User: The target is the thiamine biosynthesis protein ThiS from Micrococcales.

Target sequence: MESRSAPVPGPGTGASLPEIEVHLFAAVAAALGAERMLLRAGTVDEALGQLRAATDAPGARVLDSCSLLVNSVVCRDRTRALAPGDRVDVLPPFAGG

Starting minibinder: SSYSFSIEEEDGYVYITDENGNEVRMTEEEFNVFLQLVKSHPNISEETLEEIFDELSEKEKKMLIDFYKQLVKLQ

Structure prediction before any mutation:
Amino acid sequence: MESRSAPVPGPGTGASLPEIEVHLFAAVAAALGAERMLLRAGTVDEALGQLRAATDAPGARVLDSCSLLVNSVVCRDRTRALAPGDRVDVLPPFAGG
Amino acid sequence: SSYSFSIEEEDGYVYITDENGNEVRMTEEEFNVFLQLVKSHPNISEETLEEIFDELSEKEKKMLIDFYKQLVKLQ
């Protein structure tokens, strides 16, 4: 049972932020080295910032091409607040033929 | 209601064909993402699927959305 072993009060606000589940696909998963990550982020922008910080410039460009789902709904407003247990999917575009 | 779809893989592409001979092509990687969406998002709205498939033609979108719904029913 991990969870919420709250950090010592003081420096971080990360312990107060919701824990969300991020699912990564295709080139995004390759860029981040993971298909699934748990993050603590209060907004979609904060989650994306953490993903960008975890990769390099090419990976950040891959992230820029992606669509985002929050709980099965496309999210274009990146200031959107996140709640504990939210699922965020980072999807590459479907180019088709 | 239900459509019959056939799936063939060739040269790194997946070809999905409906009963009317309409066809959508995607890479194997795109198809794997599509299948993962079906598994993870069984209650996704048609509007959301249209947004995800925004780069496809209207015909391709309609076909993939119908296929998505069929796969949800089968799981």

Every structure here, and every gain, loss or tie in binding, is computed rather than measured.

Say whether the binder mutation S40R raises predicted binding.

Reply: It doesn't; it lowers it in the prediction. The binder's Ser40, in the first helix, hydrogen-bonds to the target's Arg87. Arginine bonds to the target's His23 instead and brings its positive charge near Arg87, which may cause repulsion. The starting design remains the running best.

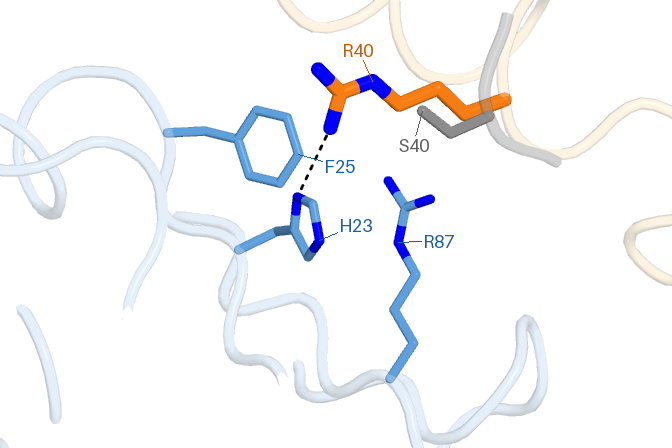
S40R with target His23, Phe25 and Arg87, showing the old side chain in gray, the new one in orange and target residues in blue. Only one of the repeated predictions is pictured each time, with dashes for its possible hydrogen bonds; the description keeps to bonds found in a majority of the models.

User: Is predicted binding preserved, improved or reduced following V33F?

Reply: Reduced. The binder's Val33, in the first helix, rests against target Phe25 and Phe94. Phenylalanine also reaches target Leu91 and Pro92, but binder Phe34 and Leu37 lose Phe94. Despite new contacts elsewhere, the ring probably crowds its neighbours. The candidate is dropped.

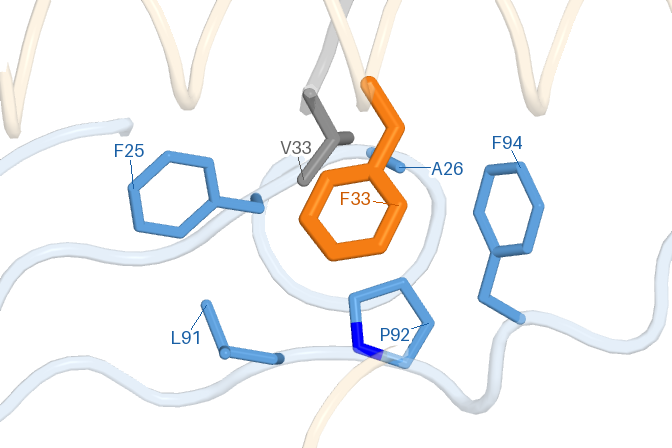
V33F with target Phe25, Leu91, Pro92 and Phe94.

User: Does binding get worse or better in the prediction with S40R+L56Y?

Reply: Most likely neither. Binder Arg40 lies against target Phe25, giving up serine's bond to Arg87. In the loop after the binder's second helix, Leu56 only grazes the target's tail, while tyrosine settles against its Gly96. Since S40R alone does worse, tyrosine may be compensating. The running best is unchanged.

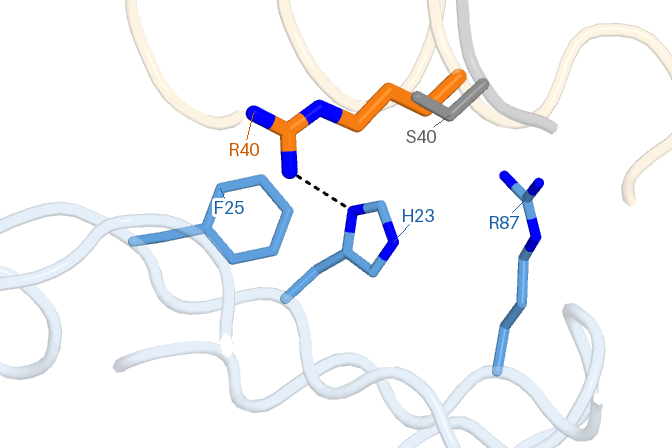
S40R with target His23, Phe25 and Arg87.

User: Say whether I44L+D66N raises predicted binding.

Reply: It doesn't; predicted binding falls sharply. Binder loop residue 44 touches target Ser72 as either isoleucine or leucine, and residue 66, in the third helix, has no lasting target contact either way. Binder Thr48 loses target Val73, but that hardly explains so large a drop. Neither mutation can be singled out, and neither is kept.

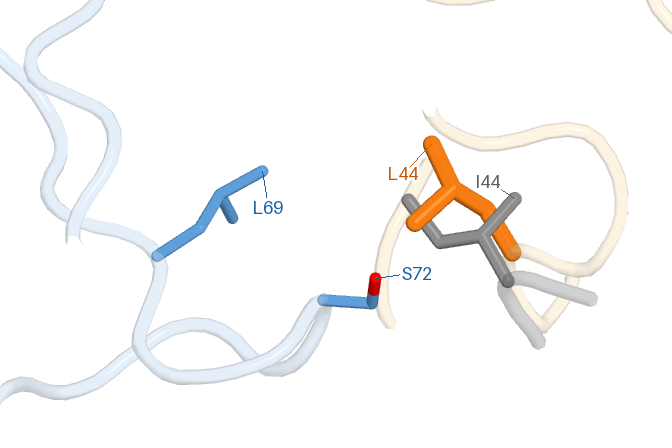
I44L with target Leu69 and Ser72.

User: Is modelled binding preserved, improved or reduced following E55G?

Reply: Preserved. The binder's loop residue Glu55 only brushes target Pro93, Phe94 and Ala95, and glycine still skims the latter two. The side chain seems to contribute little. The running best stays.

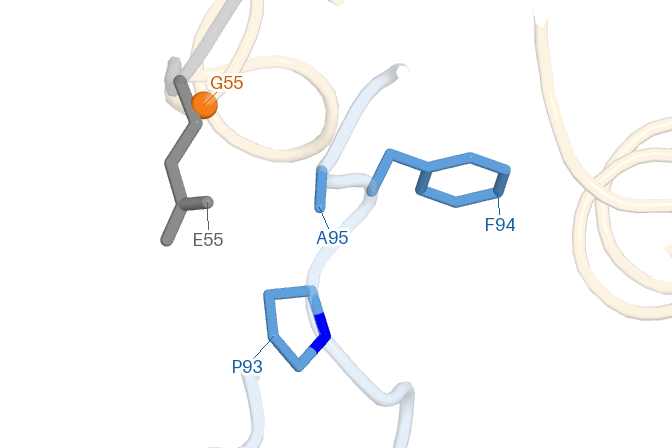
E55G with target Pro93, Phe94 and Ala95.

User: Should I expect worse or better binding with N32L+L56Y?

Reply: Better, most likely. Binder Tyr56 again lies against target Gly96, where glycine's exposed backbone offers a flat surface for a ring. Binder Met26 gains target Phe94 and binder Glu55 gains Ala95, while binder Ile52 loses Leu91. Residue 32, in the first helix, has no steady target contact before or after, though leucine may favor the helix. This comparison cannot divide the credit. Both mutations enter the running best.

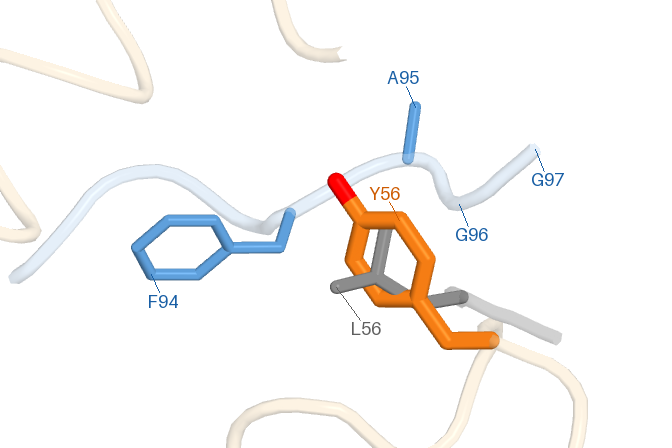
L56Y with target Phe94, Ala95, Gly96 and Gly97.

User: Say whether V33S+F53Y raises computed binding.

Reply: It doesn't; the estimate goes down. In the running best, binder Val33 nestles among target Phe25, Leu91, Pro92 and Phe94, which the small, polar serine hardly reaches. Binder residue 53, in the second helix, keeps target Phe94 as tyrosine, while binder Leu37 loses it. Poorer hydrophobic filling is plausible, but tyrosine's hydroxyl could also matter. Both are discarded.

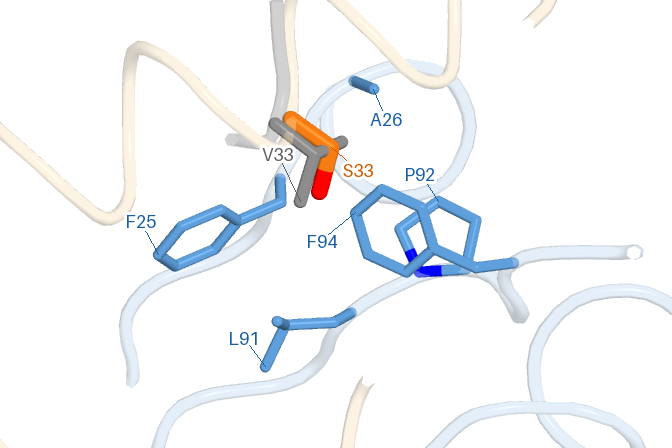
V33S with target Phe25, Ala26, Leu91, Pro92 and Phe94.

User: Is predicted binding preserved, improved or reduced following E29F+Q36D?

Reply: Greatly reduced. Both sit in the binder's first helix. Glu29 touches target Ala26 and hydrogen-bonds to the backbone of Ala27; phenylalanine touches both, plus Pro92, but cannot make that bond. Binder residue 36 stays against target Phe25, now as a charged aspartate, a poorer partner for an aromatic face than glutamine. Either change could be responsible, and the running best stands.

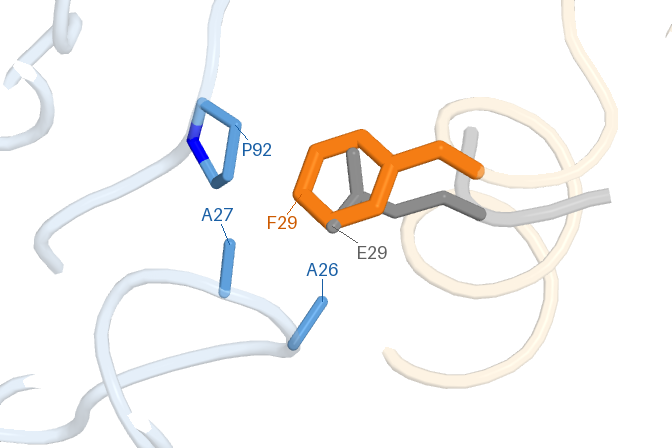
E29F with target Ala26, Ala27 and Pro92.

User: Does the prediction show worse or better binding with I52L?

Reply: Better, most likely. Ile52, in the binder's second helix, contacts target Leu69 and Phe94. Leucine keeps Leu69 and trades Phe94 for Val74. It is the same size but branches farther from the backbone, which may suit both the helix and this hydrophobic strip of the target. I52L joins the running best.

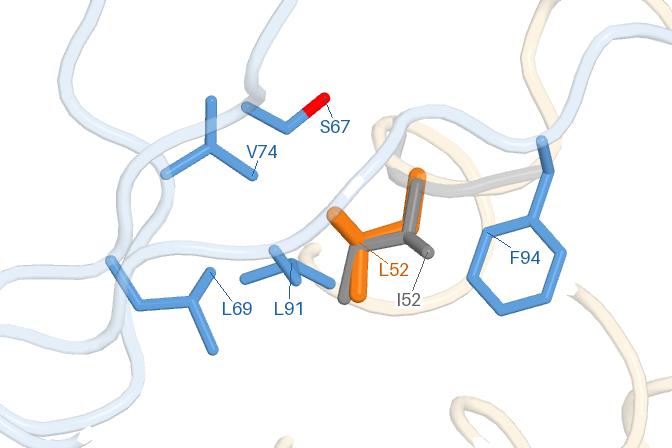
I52L with target Ser67, Leu69, Val74, Leu91 and Phe94.

User: Say whether S2N raises modelled binding.

Reply: It doesn't; modelled binding is flat. Residue 2, at the binder's amino end, makes no lasting target contact as serine or asparagine, so a polar swap presumably matters little. Ser2 stays.

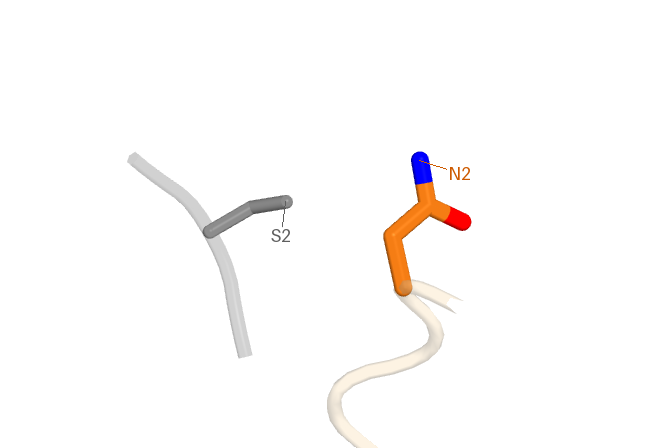
S2N, with the old binder laid onto the new pose and no target residue near enough to draw.

User: Is computed binding preserved, improved or reduced following Y56S?

Reply: Reduced. Binder Tyr56 covers target Gly96, whereas serine only grazes Ala95 and Gly96. Binder Leu52 and Phe53 gain contacts with the target's tail, but binder Met26 loses Phe94, Glu29 loses Pro92, and Glu30 loses its bond to the Ala95 backbone. This single change suggests that the ring helps seat the tail. Tyr56 stays.

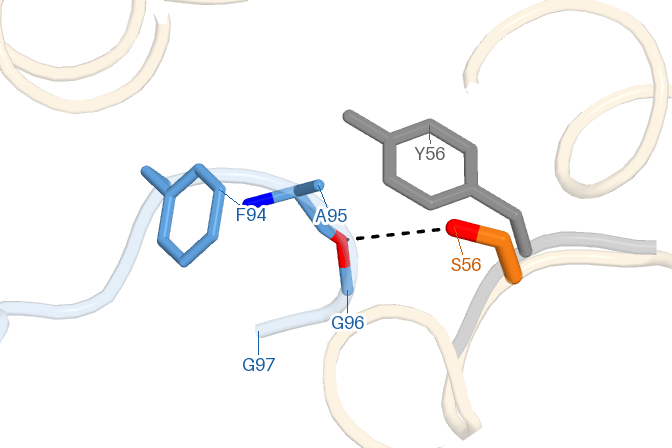
Y56S with target Phe94, Ala95, Gly96 and Gly97.

User: Is binding expected to get worse or better with L37F+F53Y?

Reply: Much worse, most likely. Leu37, in the binder's first helix, touches target Phe25, Leu91 and Phe94; phenylalanine exchanges Phe94 for Leu69. Binder Tyr53 keeps the Phe94 contact, but binder Met26 loses it, and binder His41 loses its bond to target Ser72. Crowding at 37 is plausible, although F53Y also appears in the earlier losing pair and may share the blame. Neither is kept.

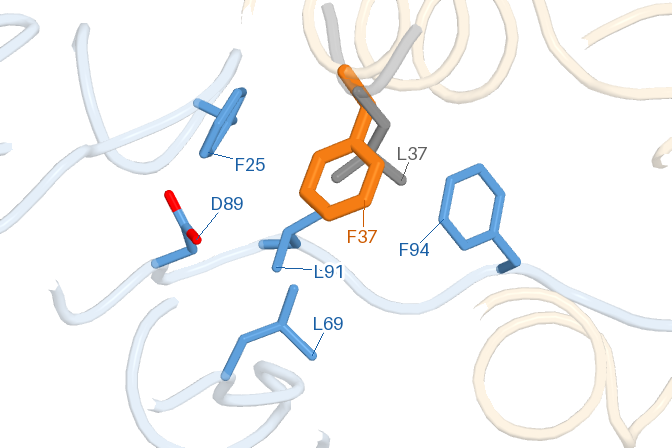
L37F with target Phe25, Leu69, Asp89, Leu91 and Phe94.

User: Say whether V33T raises predicted binding.

Reply: It doesn't; the prediction is about level. Threonine at binder position 33 keeps valine's contacts with target Phe25, Leu91 and Phe94, though not Pro92. Its similar branched shape suggests that size matters more here than being entirely nonpolar. The running best keeps valine.

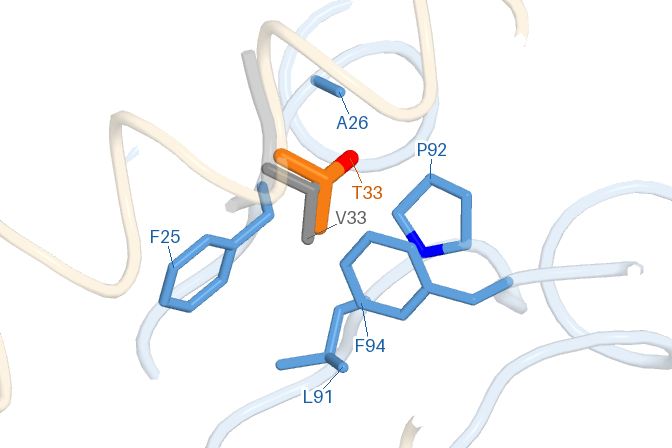
V33T with target Phe25, Ala26, Leu91, Pro92 and Phe94.

User: Is modelled binding preserved, improved or reduced following E55G on the present running best?

Reply: Preserved. Binder Glu55 now rests on target Ala95, and glycine only skims the tail. Binder Glu51 gains a salt bridge to target Arg76, while binder Val33 loses Phe25 and His41 loses its bond to Ser72. These shifts may offset each other. The mutation is not adopted.

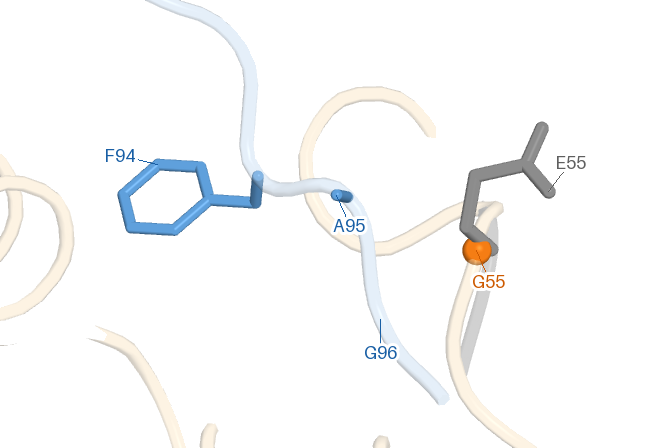
E55G with target Phe94, Ala95 and Gly96.

User: Does computed binding get worse or better with S40R+E55G?

Reply: Most likely neither. Binder Ser40 here only brushes target Phe25 and Arg87. Arginine lies along target Phe25 and Glu35 and hydrogen-bonds to the backbones of Leu24 and Glu35, with a backbone bond involving Arg87 too. Binder Gly55 loosens the Ala95 contact, and binder Glu29 and Val33 lose target Ala26 and Phe25, respectively. The new bonds bring no net gain, so the running best holds.

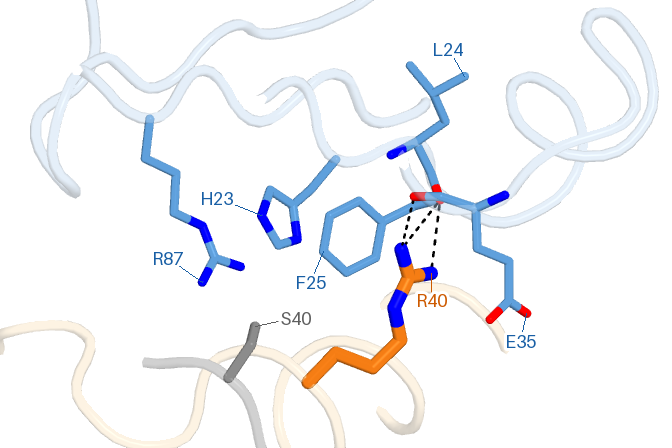
S40R with target His23, Leu24, Phe25, Glu35 and Arg87.

User: Say whether E30D+F53W raises predicted binding.

Reply: It doesn't; predicted binding is flat. Glu30, in the binder's first helix, touches target Phe94 and hydrogen-bonds to the Ala95 backbone. Aspartate keeps both and adds a bond to the Gly96 backbone. Binder Trp53 meets target Phe94 as phenylalanine does, while binder Val33 loses Phe25 and Leu37 loses Leu91. The pair seems tolerated but is not adopted.

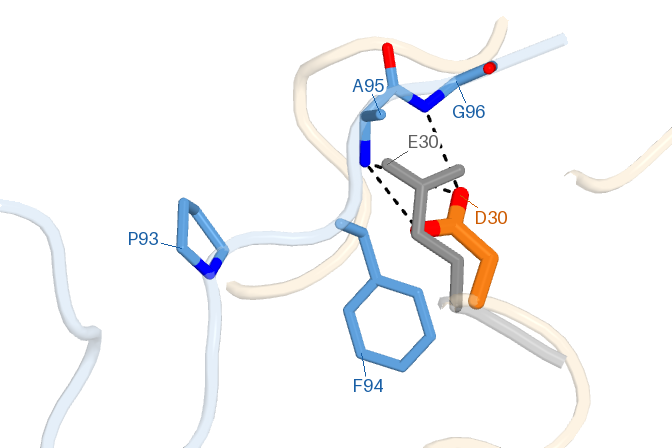
E30D with target Pro93, Phe94, Ala95 and Gly96.

User: Which design is best overall, and what does this target want from a binder?

Reply: The best carries N32L+I52L+L56Y. It is predicted to bind better than the starting design, with a confidently modelled interface.

Final sequence: SSYSFSIEEEDGYVYITDENGNEVRMTEEEFLVFLQLVKSHPNISEETLEELFDEYSEKEKKMLIDFYKQLVKLQ

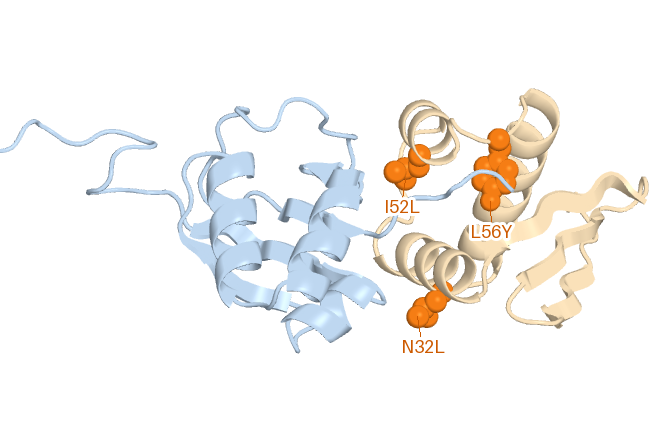
The final complex, with the target pale blue, the binder pale orange and side chains that differ from the start as orange spheres.

The predictions favor a closely fitted hydrophobic center. Binder Met26, Val33, Phe34, Leu37 and Phe53 surround target Phe94, with Val33 and Leu37 also covering Phe25 and Leu91. Position 33 suits a small branched residue, valine or threonine. Position 52 prefers leucine to isoleucine, against target Leu69 and Val74, and position 56 favors tyrosine against Gly96. Binder Leu32 touches target Ala26 in the final model, but its own contribution is not isolated.

Around that center, the favored design uses hydrogen-bonding residues. Binder Glu29, Glu30 and Arg25 bond to the target backbone at Ala27, Ala95 and Gly97, respectively, and binder His41 bonds to target Ser72 and Asp89. Binder positions 2 and 55 appear tolerant, while arginine at 40 shows no benefit.

The predictions argue against phenylalanine at 33 and serine at 56. They also disfavor V33S+F53Y and, strongly, I44L+D66N, E29F+Q36D and L37F+F53Y, though only as pairs. Overall they favor matching the target's shape over simply adding bulk or contacts.